# Side-chain swaps in a minibinder against an EthD domain-containing protein

Target, an EthD domain-containing protein: MYKLIATWSAPPAAQLDEFERHYESVHAPAAAKVPHLRRIVLTRTADGLEGGRPGFHRVAEMLFDSPEALAESSRSDEWAAMRADAGEMVERFGVDLTVALGWETELPLGS

Starting minibinder: SEYTMEEAILDYYGDKSSPEAKEAAKEAAANAEEYIDENGNEMAVADFGGIRYTLVKTDKGWFVISLKAQ

Backbone model:
Amino acid sequence: MYKLIATWSAPPAAQLDEFERHYESVHAPAAAKVPHLRRIVLTRTADGLEGGRPGFHRVAEMLFDSPEALAESSRSDEWAAMRADAGEMVERFGVDLTVALGWETELPLGS
Amino acid sequence: SEYTMEEAILDYYGDKSSPEAKEAAKEAAANAEEYIDENGNEMAVADFGGIRYTLVKTDKGWFVISLKAQ
């Protein structure tokens, strides 16, 4: 499957609770409404590897059947609303957003 | 048609139909710093509305790959 990966930096500590409320109640639901979306997976990071600081605070993975399905979805009103909310979050919470696209490859695990 | 820097930036702005927003985005795109990265990709950095946008050029035009609050 083809996916969009969005990574978010941590907001200042004083805004963390407000960031999380907005992300969970506004942004993530907006992302879940885009057409052709097959799966969305949301991660809030805890610790970095071996107790270090994590490289990002929130990650979203949005899965589509193909680059063409993602491209069609990206032209929707729902996607436009999601993008506009993302821009507002960057400005309001002082966070960084990075977006990447790519093919998911799943390795089979032993039985 | 190829996606422009102005269009890519405005997608993250709530009122992208505003004539003021369109003119400001055109100015931001015109003032963007363009460079070639270490892998040969055409890149741009533009400032608009208190956000620093990093864009990459593809065969389908310009696309935002990061937003950083200023």

Every structure and binding outcome described here was predicted by computation, and none was measured.

## Round 1: G49K and L67V

The binder's loop residue G49 only grazed target E91. Its L67, on strand 4, packed against target V90 and L97 and shared a backbone hydrogen bond with L97. With both swapped, the modelled interaction became far weaker.

No reliable pose emerged. Valine may have been too short to reach the hydrophobic patch, although either swap could have been responsible.

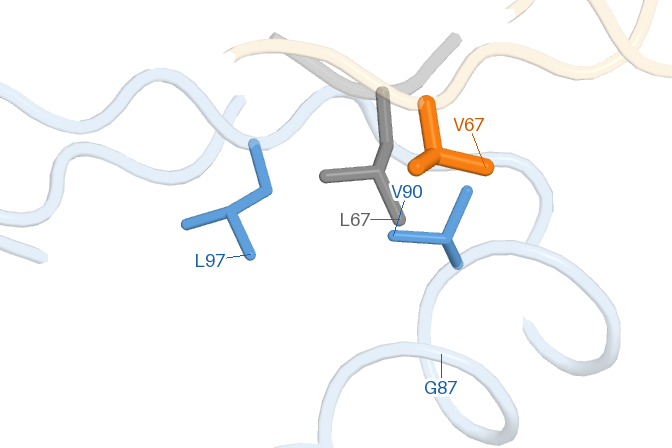
L67V laid onto the earlier pose, with the old side chain gray, the new one orange, and target G87, V90 and L97 blue. Throughout, dashed lines are the polar contacts of just the one model drawn; the text follows the consensus of the predictions, so the two can differ.

## Round 2: Y12S and A69Y

On the binder's helix 1, Y12 lay against target R83, A86 and G87, while A69 on strand 4 met target V90 and G94. These swaps greatly weakened the modelled interaction.

The binder could not be placed confidently. Serine removed a broad aromatic surface, and tyrosine may have crowded a space suited to alanine.

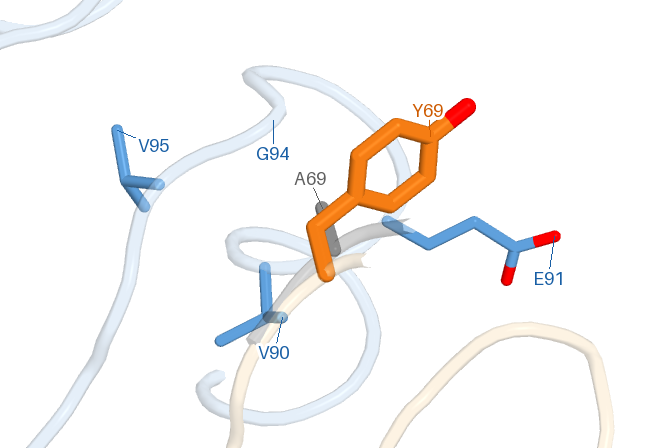
A69Y beside target V90, E91, G94 and V95.

## Round 3: K68F

The binder's K68, on strand 4, rested against target D96. With phenylalanine there, the modelled interaction was weaker.

The new contacts were uncertain, but a flexible, positive lysine probably suited the acidic neighbour better than a nonpolar ring did.

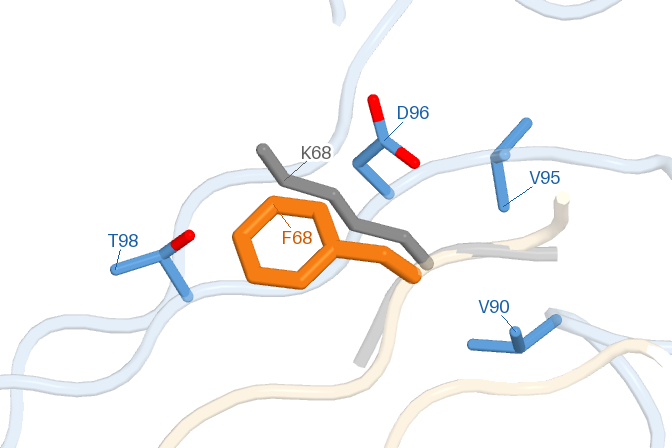
K68F with target V90, V95, D96 and T98.

## Round 4: Y3F

Y3 sat in a binder loop without any steady target contact. Removing its hydroxyl made the modelled interaction weaker.

The variant had no dependable pose, and the starting contacts did not explain the loss.

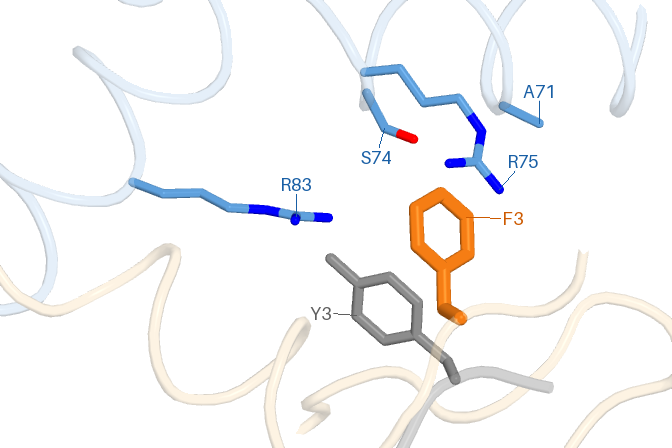
Y3F with target A71, S74, R75 and R83.

## Round 5: L67K

Lysine replaced the binder's strand 4 leucine, which lay on target V90 and L97. The modelled interaction weakened.

The binding pose was unresolved. Burying a charge among hydrophobic side chains was probably unfavorable.

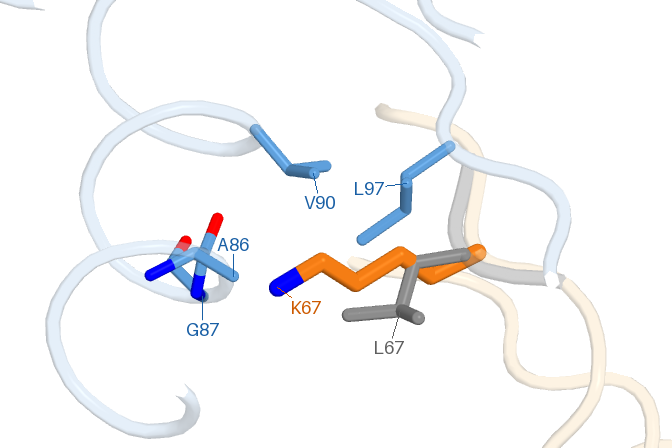
L67K laid onto the earlier pose, near target A86, G87, V90 and L97.

## Round 6: D11Y and S66N

The binder's D11, on helix 1, packed against target R83 and formed a salt bridge with it, and S66 on strand 4 touched target T98. The result was a much weaker modelled interaction.

No trustworthy pose remained. Tyrosine could not supply the charge for the salt bridge, a plausible cause, though S66N may also have contributed.

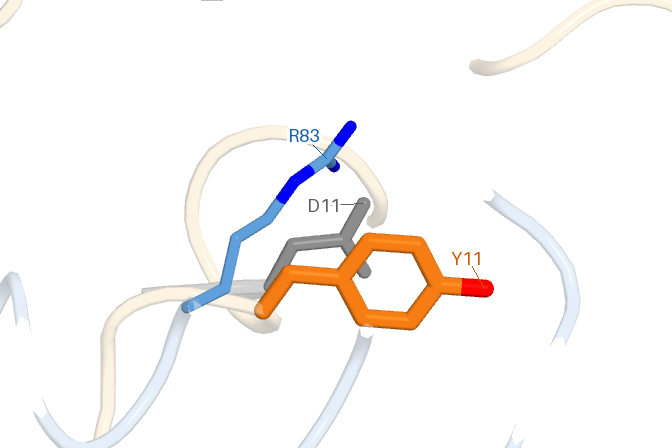
D11Y beside target R83.

## Round 7: K60E

This swap reversed the charge of binder loop residue K60, which had no lasting contact with the target. The modelled interaction got stronger, and the variant replaced the starting sequence as the best design so far.

E60 made no steady contact either. A longer-range attraction to the target's nearby R75 may have helped.

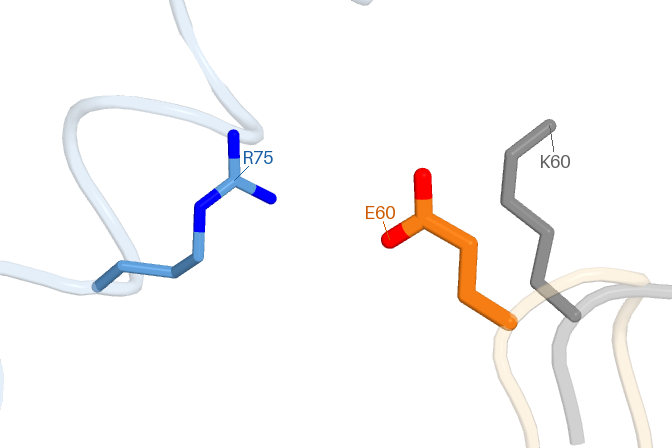
K60E with target R75.

## Round 8: S66T

Threonine added a methyl group to the binder's S66, which sat against target T98. The modelled interaction came out weaker than in the best design so far.

T66 only brushed target L97 and T98. Its extra bulk may have kept the paired strands from settling together.

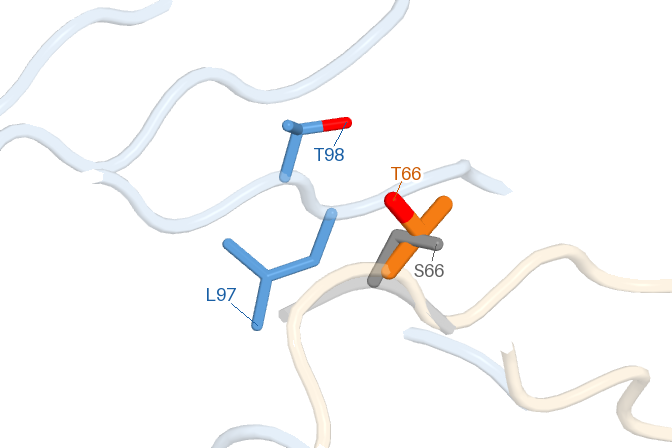
S66T beside target L97 and T98.

## Round 9: L67I

The binder's L67, in contact with target V90 and L97, was exchanged for its isomer. The modelled interaction weakened sharply.

The prediction gave no firm placement. Isoleucine, like valine, branches next to the backbone, so shape apparently mattered here as well as hydrophobicity.

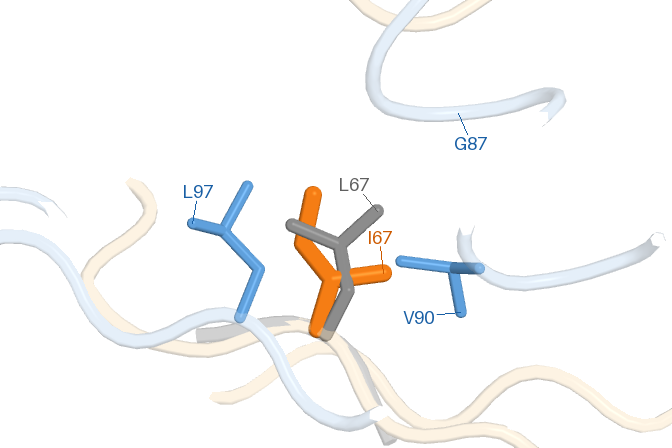
L67I with target G87, V90 and L97.

## Round 10: I65L and L67F

Both swaps fell on binder strand 4, where I65 shared a backbone hydrogen bond with target V99 and L67 covered target V90 and L97. Together they left the modelled interaction far weaker.

New contacts could not be assigned. Phenylalanine may have been too bulky for the leucine site, and position 65 lost a residue that favors strands.

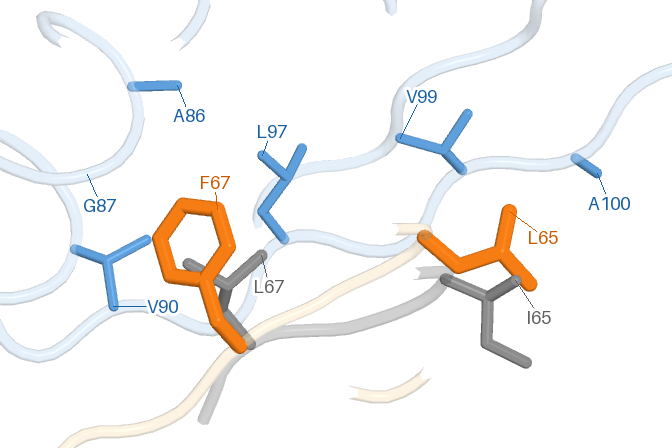
I65L and L67F with target A86, G87, V90, L97, V99 and A100.

## Round 11: Y12D

Aspartate replaced the binder's helix 1 tyrosine, which spanned target R83, A86 and G87. A large weakening of the modelled interaction followed.

D12 packed against target R83 and formed a salt bridge, but the binder's D11 lost both of those contacts, and its S66 left target T98. Binder I51, E60 and F63 gained contacts with target G87, A71 and L101, respectively. The salt bridge had merely moved, and the gains apparently could not replace the aromatic ring.

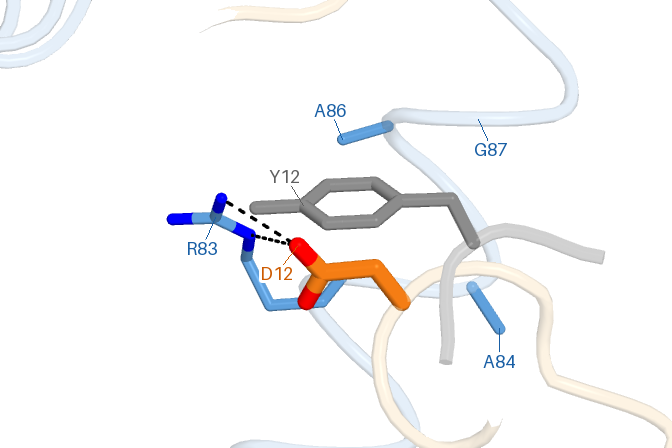
Y12D with target R83, A84, A86 and G87.

## Round 12: I51N

On binder strand 3, I51 leaned on V90 and E91 of a target helix. Asparagine made the modelled interaction much weaker.

No convincing pose was found. A polar amide was probably a poor partner for the target's valine.

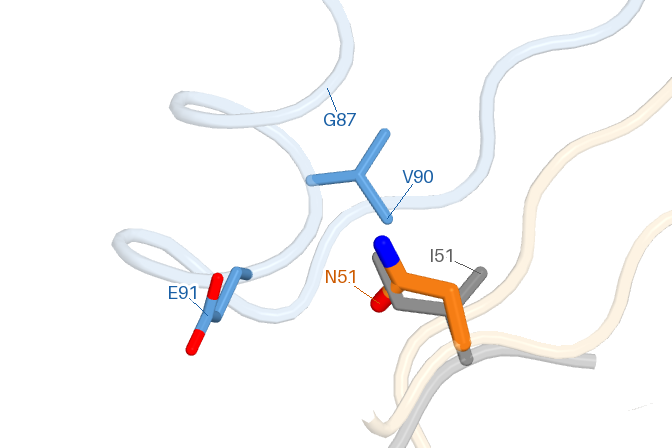
I51N beside target G87, V90 and E91.

## Round 13: A8I and G50K

Neither the binder's A8, on helix 1, nor its loop residue G50 consistently touched the target. With the two swaps the modelled interaction grew stronger, and both joined K60E in the best design so far.

I8 packed against target R83, and K50 skimmed target E91. Elsewhere in the binder, Y3 gained a hydrogen bond to target R83, D11 a backbone hydrogen bond to target A84, and I51 a contact with target G87, while S66 lost its packing against target T98. Isoleucine may have steadied the arginine, and lysine may have complemented the glutamate, but neither swap was tested alone.

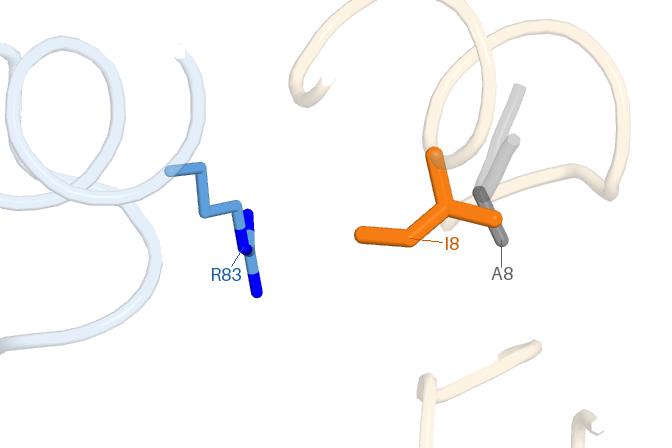
A8I beside target R83.

## Round 14: I8W and I51Q

The binder's I8 now lay against target R83, and its I51 against target G87 and V90. Replacing both weakened the modelled interaction greatly.

The pose became uncertain. Glutamine, like asparagine earlier, probably suited the nonpolar patch poorly, although tryptophan could also have crowded the arginine.

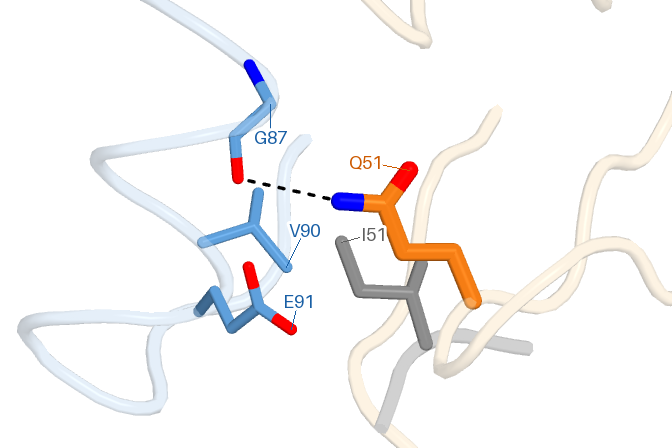
I51Q with target G87, V90 and E91.

## Round 15: D11N and K50G

The binder's D11 held target R83 through packing and a salt bridge, and hydrogen-bonded to the backbone of target A84. Its K50 lightly touched target E91. After these swaps the modelled interaction was weaker.

N11 still packed against target R83, with a hydrogen bond replacing the salt bridge, but lost the bond to A84. G50 made no steady contact. Binder I51 and F63 came off target G87 and V99, and A69 lost a backbone hydrogen bond to target D96. Removing either charge could have caused the decline.

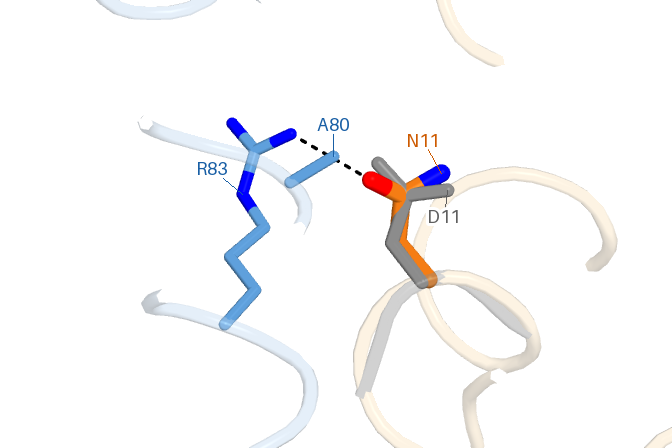
D11N with target A80 and R83.

## Round 16: V64A

Alanine shortened the binder's V64, a strand 4 residue in marginal contact with target V99. The modelled interaction strengthened, and the swap was kept.

A64 touched target V99 just as lightly, and binder L67 stopped packing against target L97. These contacts did not account for the gain.

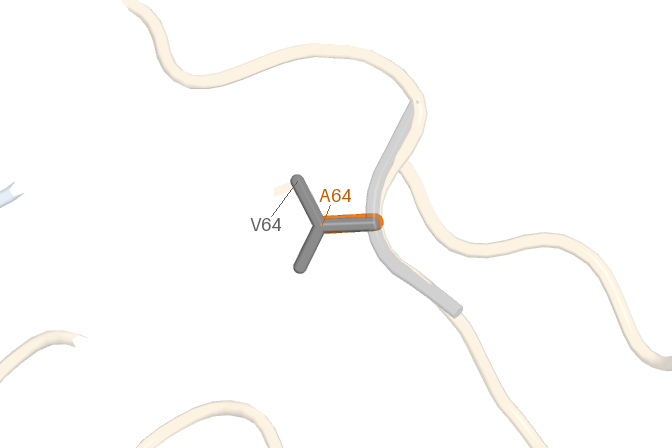
V64A, with no target residue close enough to be drawn.

## What the predictions favor for this target

The best design overall carried A8I, G50K, K60E and V64A. Its pose was predicted confidently, and its modelled interaction was far stronger than that of the starting design.

Final minibinder: SEYTMEEIILDYYGDKSSPEAKEAAKEAAANAEEYIDENGNEMAVADFGKIRYTLVKTDEGWFAISLKAQ

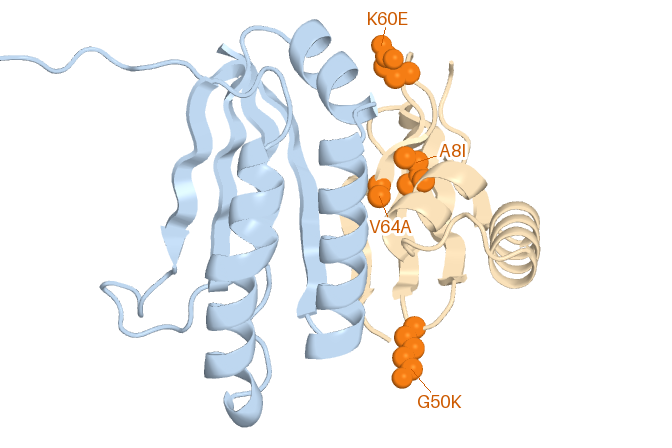
The final complex, with the target pale blue, the binder pale orange, and side chains that differ from the start as orange spheres.

The predictions favor a binder strand paired with the target's strand, with backbone hydrogen bonds from I65 to target V99 and from L67 to target L97. Leucine was preferred at binder position 67, where even isoleucine fared badly. Along that binder strand, serine beat threonine at 66, lysine beat phenylalanine at 68, and a small alanine at 69 fitted against target V90 and G94.

Against the target helix, the predictions favor a hydrophobic residue at binder position 51, an aromatic one at 12, and an acid at 11 to pair with target R83. The binder's Y3 also hydrogen-bonded to that arginine in the final model, which argues for keeping its hydroxyl.

In the binder's loops, they favor charges that complement the target. E60 ultimately packed against target A71 and formed a salt bridge with R75. K50 rested on target E91, although its benefit was never separated from that of I8.

The swaps to avoid, judging by these models, are polar residues at binder positions 51 and 67, a reshaped side chain at 67, and loss of the ring at 12. Removing the charge at 11 or placing large aromatics at 8 or 69 also looked unfavorable, but those changes were tried only in pairs.